# Side-chain replacements in a nanobody against a TetR-type protein

The target is an HTH tetR-type domain-containing protein.

Target sequence: MKMTANRIKAVALSHFARYGYEGTSLANIAQEVGIKKPSIYAHFKGKEELYFTCLESALQKDLQSFTDDIENFSKSSTEELLVNLLKGYAKRFGESEESMFWLRTSYFPPDAFREQIIDKANVHIENVGKLLFPVFKRASEQDELHNIEVKNALEAFLCLLDGLMVELLYAGLNRFETRLEASWKVFWRGLSN

Starting nanobody, numbered sequentially rather than by an antibody scheme: EVQLVESGGGLVQPGGSLRLSCAASGFSFDEYDIIHWVRRAPGKGEELVARLAIVFGLTYYADSVKGRFTISADISKNTAYLQMNSLRVEDTAVYYCARRPLVIGRDLPPKHLYHWGQGTLVTVSS

Co-folded model of the target and the binder:
Amino acid sequence: MKMTANRIKAVALSHFARYGYEGTSLANIAQEVGIKKPSIYAHFKGKEELYFTCLESALQKDLQSFTDDIENFSKSSTEELLVNLLKGYAKRFGESEESMFWLRTSYFPPDAFREQIIDKANVHIENVGKLLFPVFKRASEQDELHNIEVKNALEAFLCLLDGLMVELLYAGLNRFETRLEASWKVFWRGLSN
Amino acid sequence: EVQLVESGGGLVQPGGSLRLSCAASGFSFDEYDIIHWVRRAPGKGEELVARLAIVFGLTYYADSVKGRFTISADISKNTAYLQMNSLRVEDTAVYYCARRPLVIGRDLPPKHLYHWGQGTLVTVSS
């Protein structure tokens, strides 16, 4: 019973990631899971509830991934930690249907849910900022930042993150890497000098 | 003086439940702390059982315990917990609580990255 609900969710997320909300069919999801379509309704009220369940799972996984990266690079310089966060995000987008689903949805929401998804995206970036605050606080305390307030360094980083995600979505990994390399040189010089 | 003290271990039959506690003294847990429960079974190495990043309640569980164990923290009581349900013989181990901040000052010696408790024994036996 619970294994069936989890299987439905996993298959649904894959379909939403590949075909979008409108292109996803409960009948096709049921067929891939190996159940009859009415069995989906034993677990979920319909396609909308399933969609937002998948979206919430993807958002939580993204927060977990940022948290894991901060922990893993905690002994590194602030520059190395931050660059690895940006590279890690691009890697997950290429390898994870959850990351692909979330990133595409945040920039290309279904019309029916546009306002709701924009609100979730705004909350999510605030949560990422909350995770990153102690990183920038440490950088300030250890004299890695020069003539810039922690809040402004954080806001600038979040802006750079967002711009690089747009590059990833529109132009793919090669342009992402080119823009990261160039923009990081300017960005870090501005924080550390 | 910074200490973590585990409690709640003991002897329990298969299928039983235990709740382990990890009380902090000399410092206070905050939202940027990461709590680990780690176990050492006889003849086995160290295993990460559960991890909680208190910010946003983000959890990890080893596959061997997923669905049976629940990690939590109560900052107001300065205590973290591991709820262990449906216990099995292979869960027999000394359980350690460990804490680290999410972001570490680079001045700390490597061996002091974590604050560890002394452990509490859990024995699951018929």

Every structure and binding outcome here comes from computational prediction, not from measurement.

## CDR1 and CDR2 against the target helices

If you tried I34Y in the binder, what outcome for binding would you anticipate?

A large predicted decline. I34, in CDR1, rests against target E71, and with tyrosine there the nanobody has no reliably modelled pose. The long aromatic side chain probably needs more room than this spot offers, so the parent sequence, the best design so far, keeps I34.

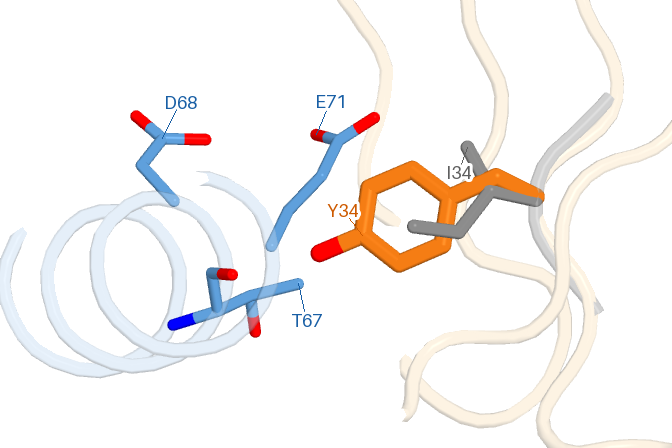
I34Y is laid onto the parent's pose near target T67, D68 and E71, with the old side chain gray, the new one orange and target residues blue. Only one of the repeated predictions is pictured each time, with dashes for its possible hydrogen bonds; only those that persist from model to model count as bonds in the text.

Does the R51N variant retain, exceed or fall short of the predicted binding of the parent sequence?

It falls far short. R51, in CDR2, forms salt bridges with target D68 and E71. Asparagine is shorter and neutral, and the variant cannot be placed on the target with confidence. This acidic patch seems to call for arginine's charge, its reach or both, and R51 stays.

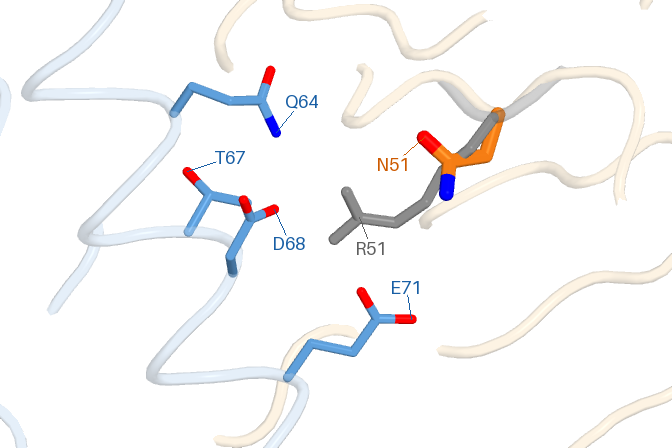
R51N is laid onto the parent's pose beside target Q64, T67, D68 and E71.

Is the F56W variant an improvement over the parent sequence for binding the target?

No, it is predicted to be a large step backward. F56, in CDR2, lies against target L63, N127, K130 and L131. Tryptophan is also aromatic, yet it yields no dependable complex, which suggests that its larger ring system does not fit. The replacement is dropped.

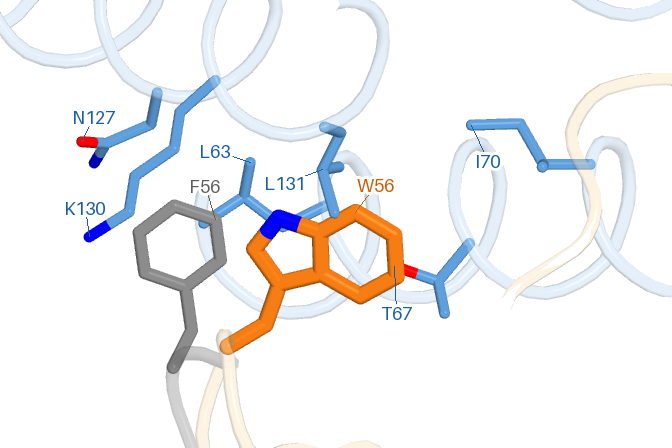
F56W is laid onto the parent's pose among target L63, T67, I70, N127, K130 and L131.

## CDR3 and the patch around target L131

What would you expect R106P to do to binding?

Essentially nothing, by prediction. R106, in CDR3, touches target K75 and hydrogen bonds to Q142, whereas proline only leans against Q142. Those arginine contacts appear dispensable in this setting, but proline brings no advantage and the parent sequence keeps R106.

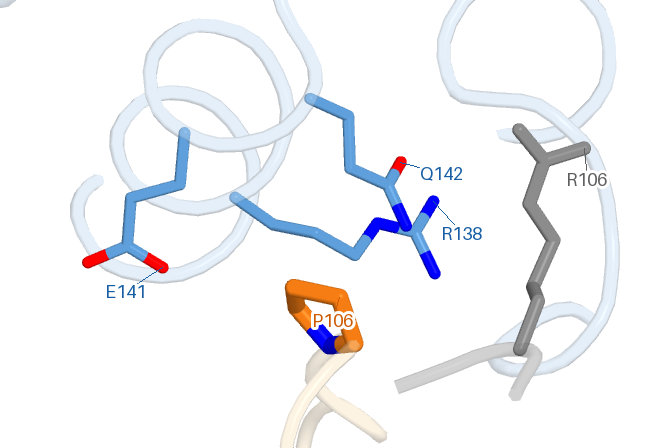
R106P is shown near target R138, E141 and Q142, with the old binder laid onto the new pose.

Does L102F match, surpass or fall short of the parent sequence in predicted binding?

It falls short by a wide margin. L102, in CDR3, sits against target I70 and E71, while the phenylalanine variant finds no convincing pose. Both side chains are hydrophobic, so the likely difficulty is the size and rigidity of the ring. L102 is kept.

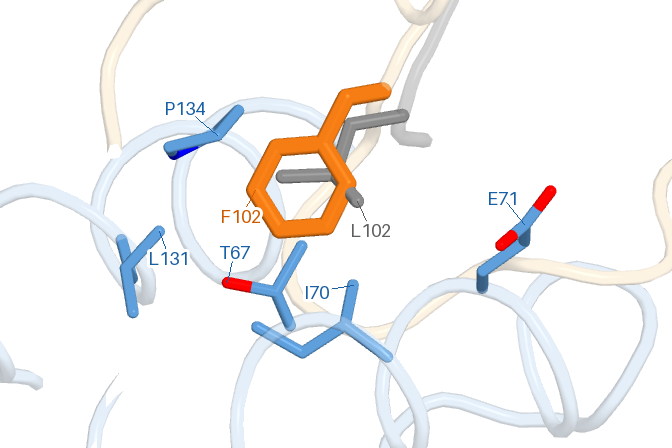
L102F is laid onto the parent's pose near target T67, I70, E71, L131 and P134.

Is F56V an improvement over the parent sequence?

Yes, it improves predicted binding and is carried forward. Valine gives up phenylalanine's contact with target L63 but still meets N127, K130 and L131. Elsewhere, binder L58 reaches target Q60, binder L102 reaches L131, and the backbone of binder L108 hydrogen bonds to K75.

The gain comes despite lost salt bridges from binder E31 to target K130 and from binder R100 to E71, and a lost hydrogen bond from binder Y32 to the K130 backbone. Read alongside the tryptophan round, this suggests that a compact side chain at 56 lets the surrounding loops settle better against the target.

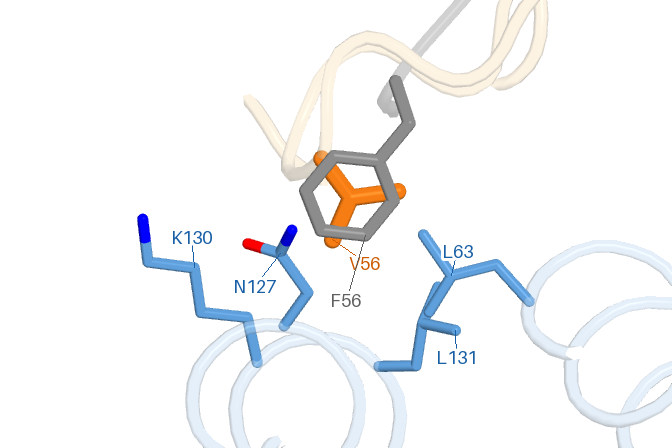
F56V is shown with target L63, N127, K130 and L131.

If you tried L102Y in this new parent sequence, what would you anticipate?

A large decline in predicted binding. Binder L102 now lies against target I70 and L131. Tyrosine keeps those partners, adds T67 and P134, and hydrogen bonds to the L131 backbone. Binder R100 regains its salt bridge with target E71, while binder I34 loses touch with that residue.

These contacts do not explain the decline. Since phenylalanine also fares badly, an aromatic ring may be too bulky here, whatever it touches. Leucine stays.

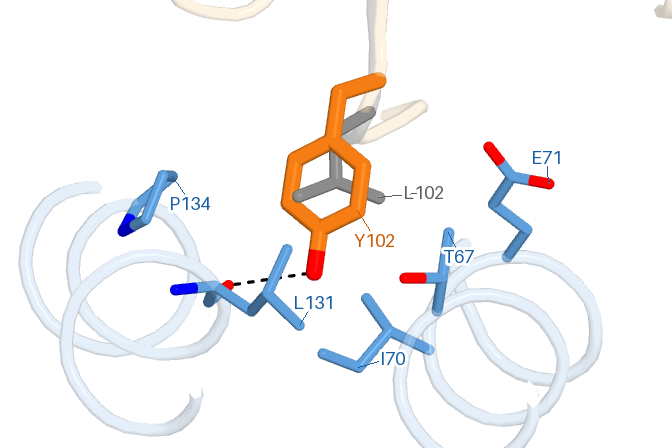
L102Y is shown with target T67, I70, E71, L131 and P134.

## CDR2 along target Q60 to E71

Does L58W retain, exceed or fall short of the parent's predicted binding?

It falls far short. L58, in CDR2, fits against Q60, L63 and Q64 on a target helix, and tryptophan leaves the binding pose uncertain. Leucine can cover both a nonpolar side chain and the carbon stems of glutamines, whereas a broad indole may hold the surfaces apart. L58 remains.

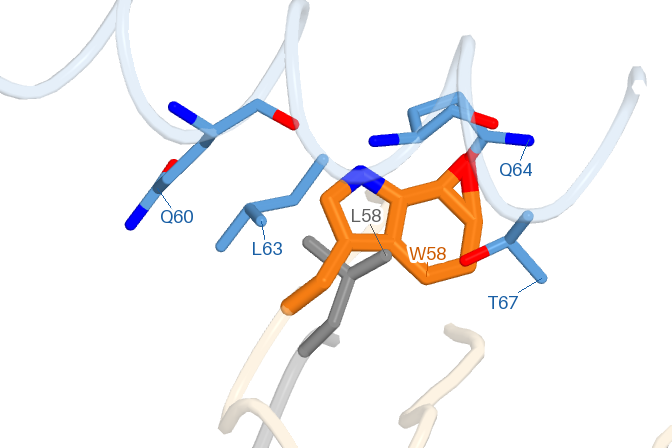
L58W is shown with target Q60, L63, Q64 and T67.

Is R51S an improvement for binding the target?

No, it is a predicted step backward. In the parent sequence, R51 hydrogen bonds to target Q64 and pairs with D68 and E71, while serine makes no lasting contact. Binder I34 also loses target E71, V56 loses K130, and I104 loses a backbone hydrogen bond to S74. A restored salt bridge from binder R100 to E71 does not make up the difference. As with asparagine, a short neutral residue seems a poor match for the acidic patch, and R51 is kept.

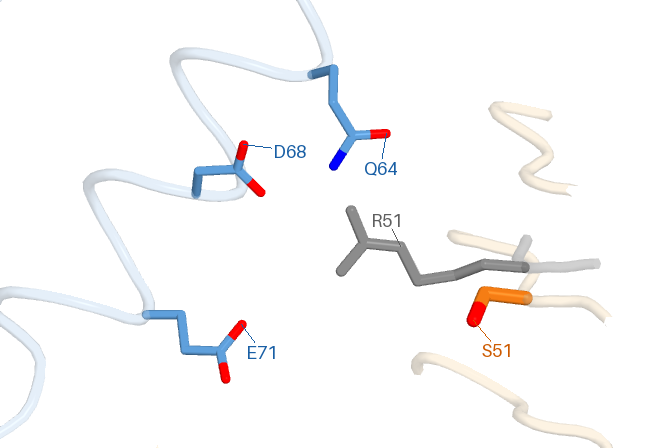
R51S is shown with target Q64, D68 and E71.

## The target helix from K130 to R138

What outcome would you anticipate from Y32L?

A steep predicted decline. Y32, in CDR1, rests on target P134, and the leucine variant has no trustworthy pose. Aromatic faces often stack well on proline rings, an interaction that branched leucine probably cannot reproduce. The parent sequence keeps Y32.

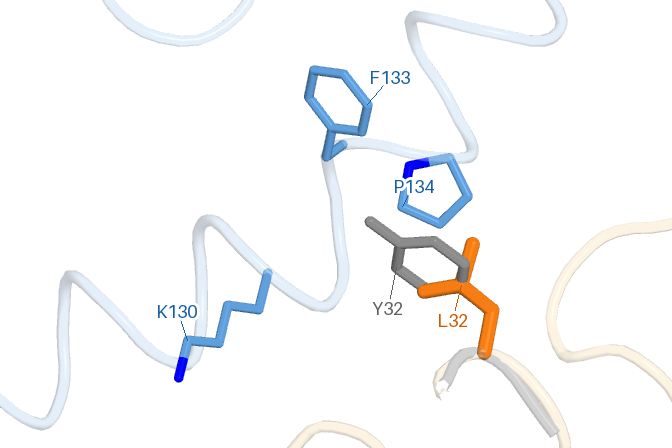
Y32L is shown with target K130, F133 and P134.

Does V103W equal, exceed or fall short of the parent sequence in predicted binding?

It falls far short. V103, in CDR3, nestles among target P134, V135 and R138. With tryptophan, no well-defined complex emerges, plausibly because a space suited to valine cannot take so large a ring. Valine stays.

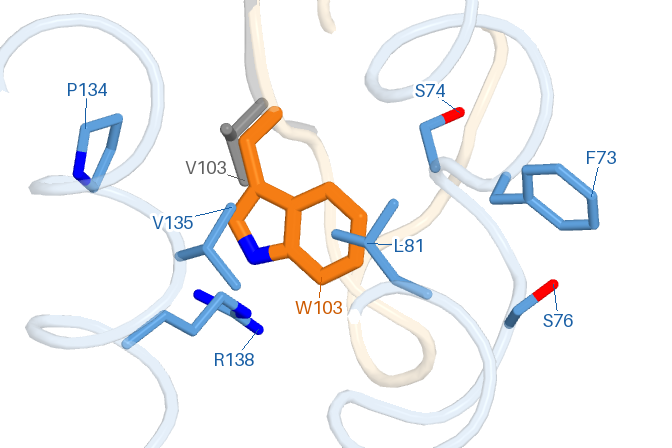
V103W is shown with target F73, S74, S76, L81, P134, V135 and R138.

Is A53V an improvement over the parent sequence?

Yes, predicted binding improves, and V53 joins the parent sequence. A53, in CDR2, has no consistent contact with the target, while valine just grazes target T67 and L131. Its extra methyl groups may fill a small gap or steady the loop, though such light contact is not a full explanation.

Elsewhere, binder K66 gains a backbone hydrogen bond to target K2. Binder R51 loses its salt bridge with D68, and binder I104 its backbone hydrogen bond to S74, so neither link appears essential.

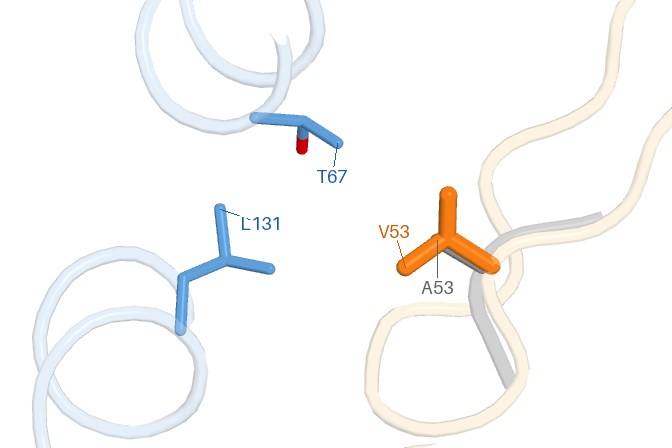
A53V is shown with target T67 and L131.

## CDR3 and the margins of the interface

If you tried I104P, what would you expect for binding?

A predicted improvement, and the replacement is carried forward. I104, in CDR3, touches target S74 and K75 and makes a backbone hydrogen bond to R138. Proline lets go of K75 but keeps the rest. Binder Y32 now reaches target F133, R100 recovers its salt bridge with E71, and R106 trades contact with S77 for a hydrogen bond to the S76 backbone. The link from binder K66 to target K2 disappears.

Proline restricts backbone motion, so it may hold CDR3 in a shape that suits the target.

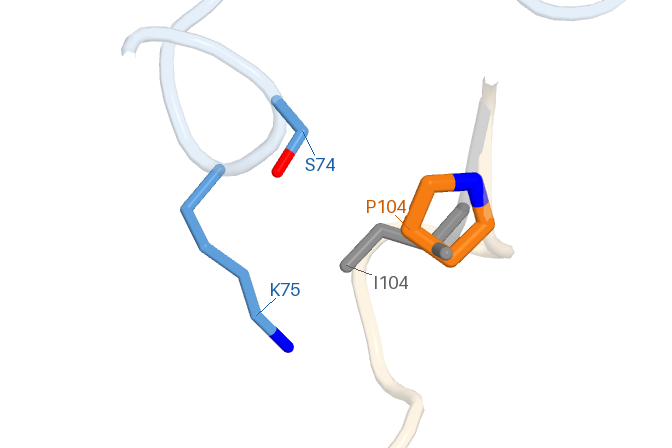
I104P is shown with target S74 and K75.

Does Y114F retain, exceed or fall short of the parent's predicted binding?

It retains it. Neither residue at this CDR3 position steadily engages the target, which may be why the hydroxyl matters little. The salt bridge from binder R100 to target E71 is lost without evident cost. With nothing gained, Y114 stays.

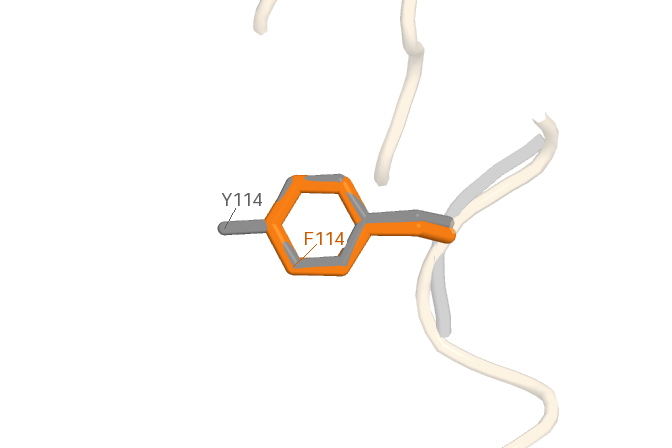
Y114F is shown with no target residue close enough to draw.

Is L102V an improvement over the parent sequence?

No, it is a step backward in predicted binding. Binder L102 spans target I70 and L131, but valine reaches only I70, and binder R106 shifts its packing from target Q142 to R138. Valine appears too short where the aromatic replacements appear too bulky, so leucine remains.

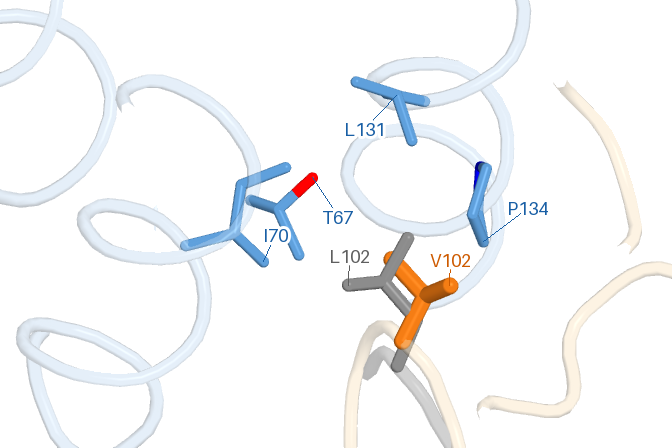
L102V is shown with target T67, I70, L131 and P134.

What outcome would you anticipate from F29L?

Essentially no predicted change. F29, in CDR1, makes no persistent target contact, and neither does leucine. Another hydrophobic residue seems to be tolerated here, and this round leaves the parent sequence unchanged.

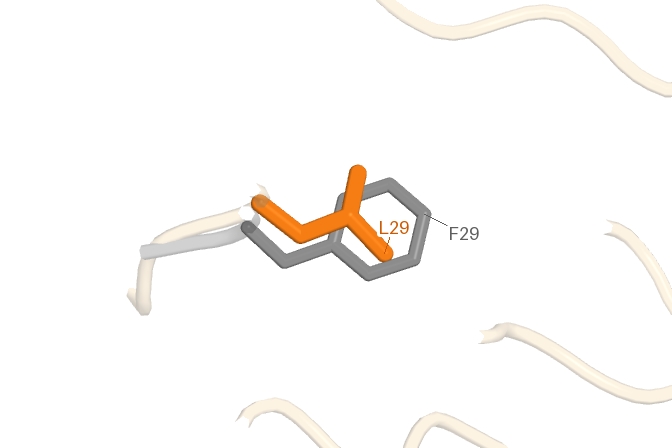
F29L is shown with no target residue near enough to include.

## The interface as a whole

The best design carries A53V, F56V and I104P. Its predicted binding is far better than that of the starting nanobody, and its interface is modelled with confidence.

Final sequence: EVQLVESGGGLVQPGGSLRLSCAASGFSFDEYDIIHWVRRAPGKGEELVARLVIVVGLTYYADSVKGRFTISADISKNTAYLQMNSLRVEDTAVYYCARRPLVPGRDLPPKHLYHWGQGTLVTVSS

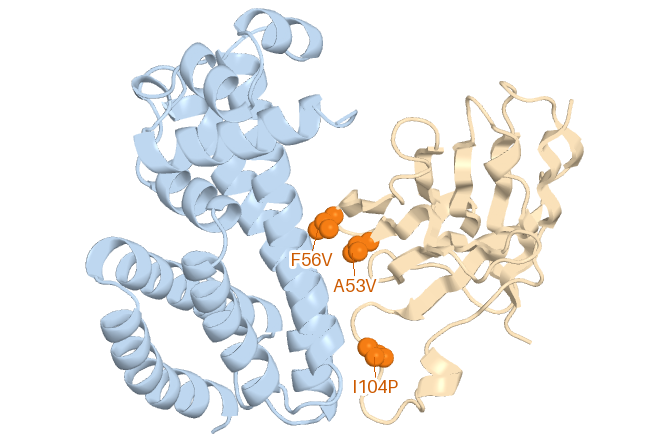
The final complex is shown with the target pale blue, the binder pale orange and the side chains that differ from the start as orange spheres.

Against this target, the predictions favor aliphatic side chains of closely matched size. Around target L131, that means valine at binder positions 53 and 56, and leucine at 102 to reach across to I70. Binder L58 suits target Q60, L63 and Q64, while V103 suits P134, V135 and R138.

They also favor a long, positive arginine at binder position 51 facing target E71, an aromatic tyrosine at 32 against F133 and P134, and proline at 104 beside S74. Binder positions 29, 106 and 114 each tolerate the one replacement tried. The changes to avoid are bulky rings at 34, 56, 58, 102 and 103, short neutral residues at 51, leucine at 32 and a shorter side chain at 102.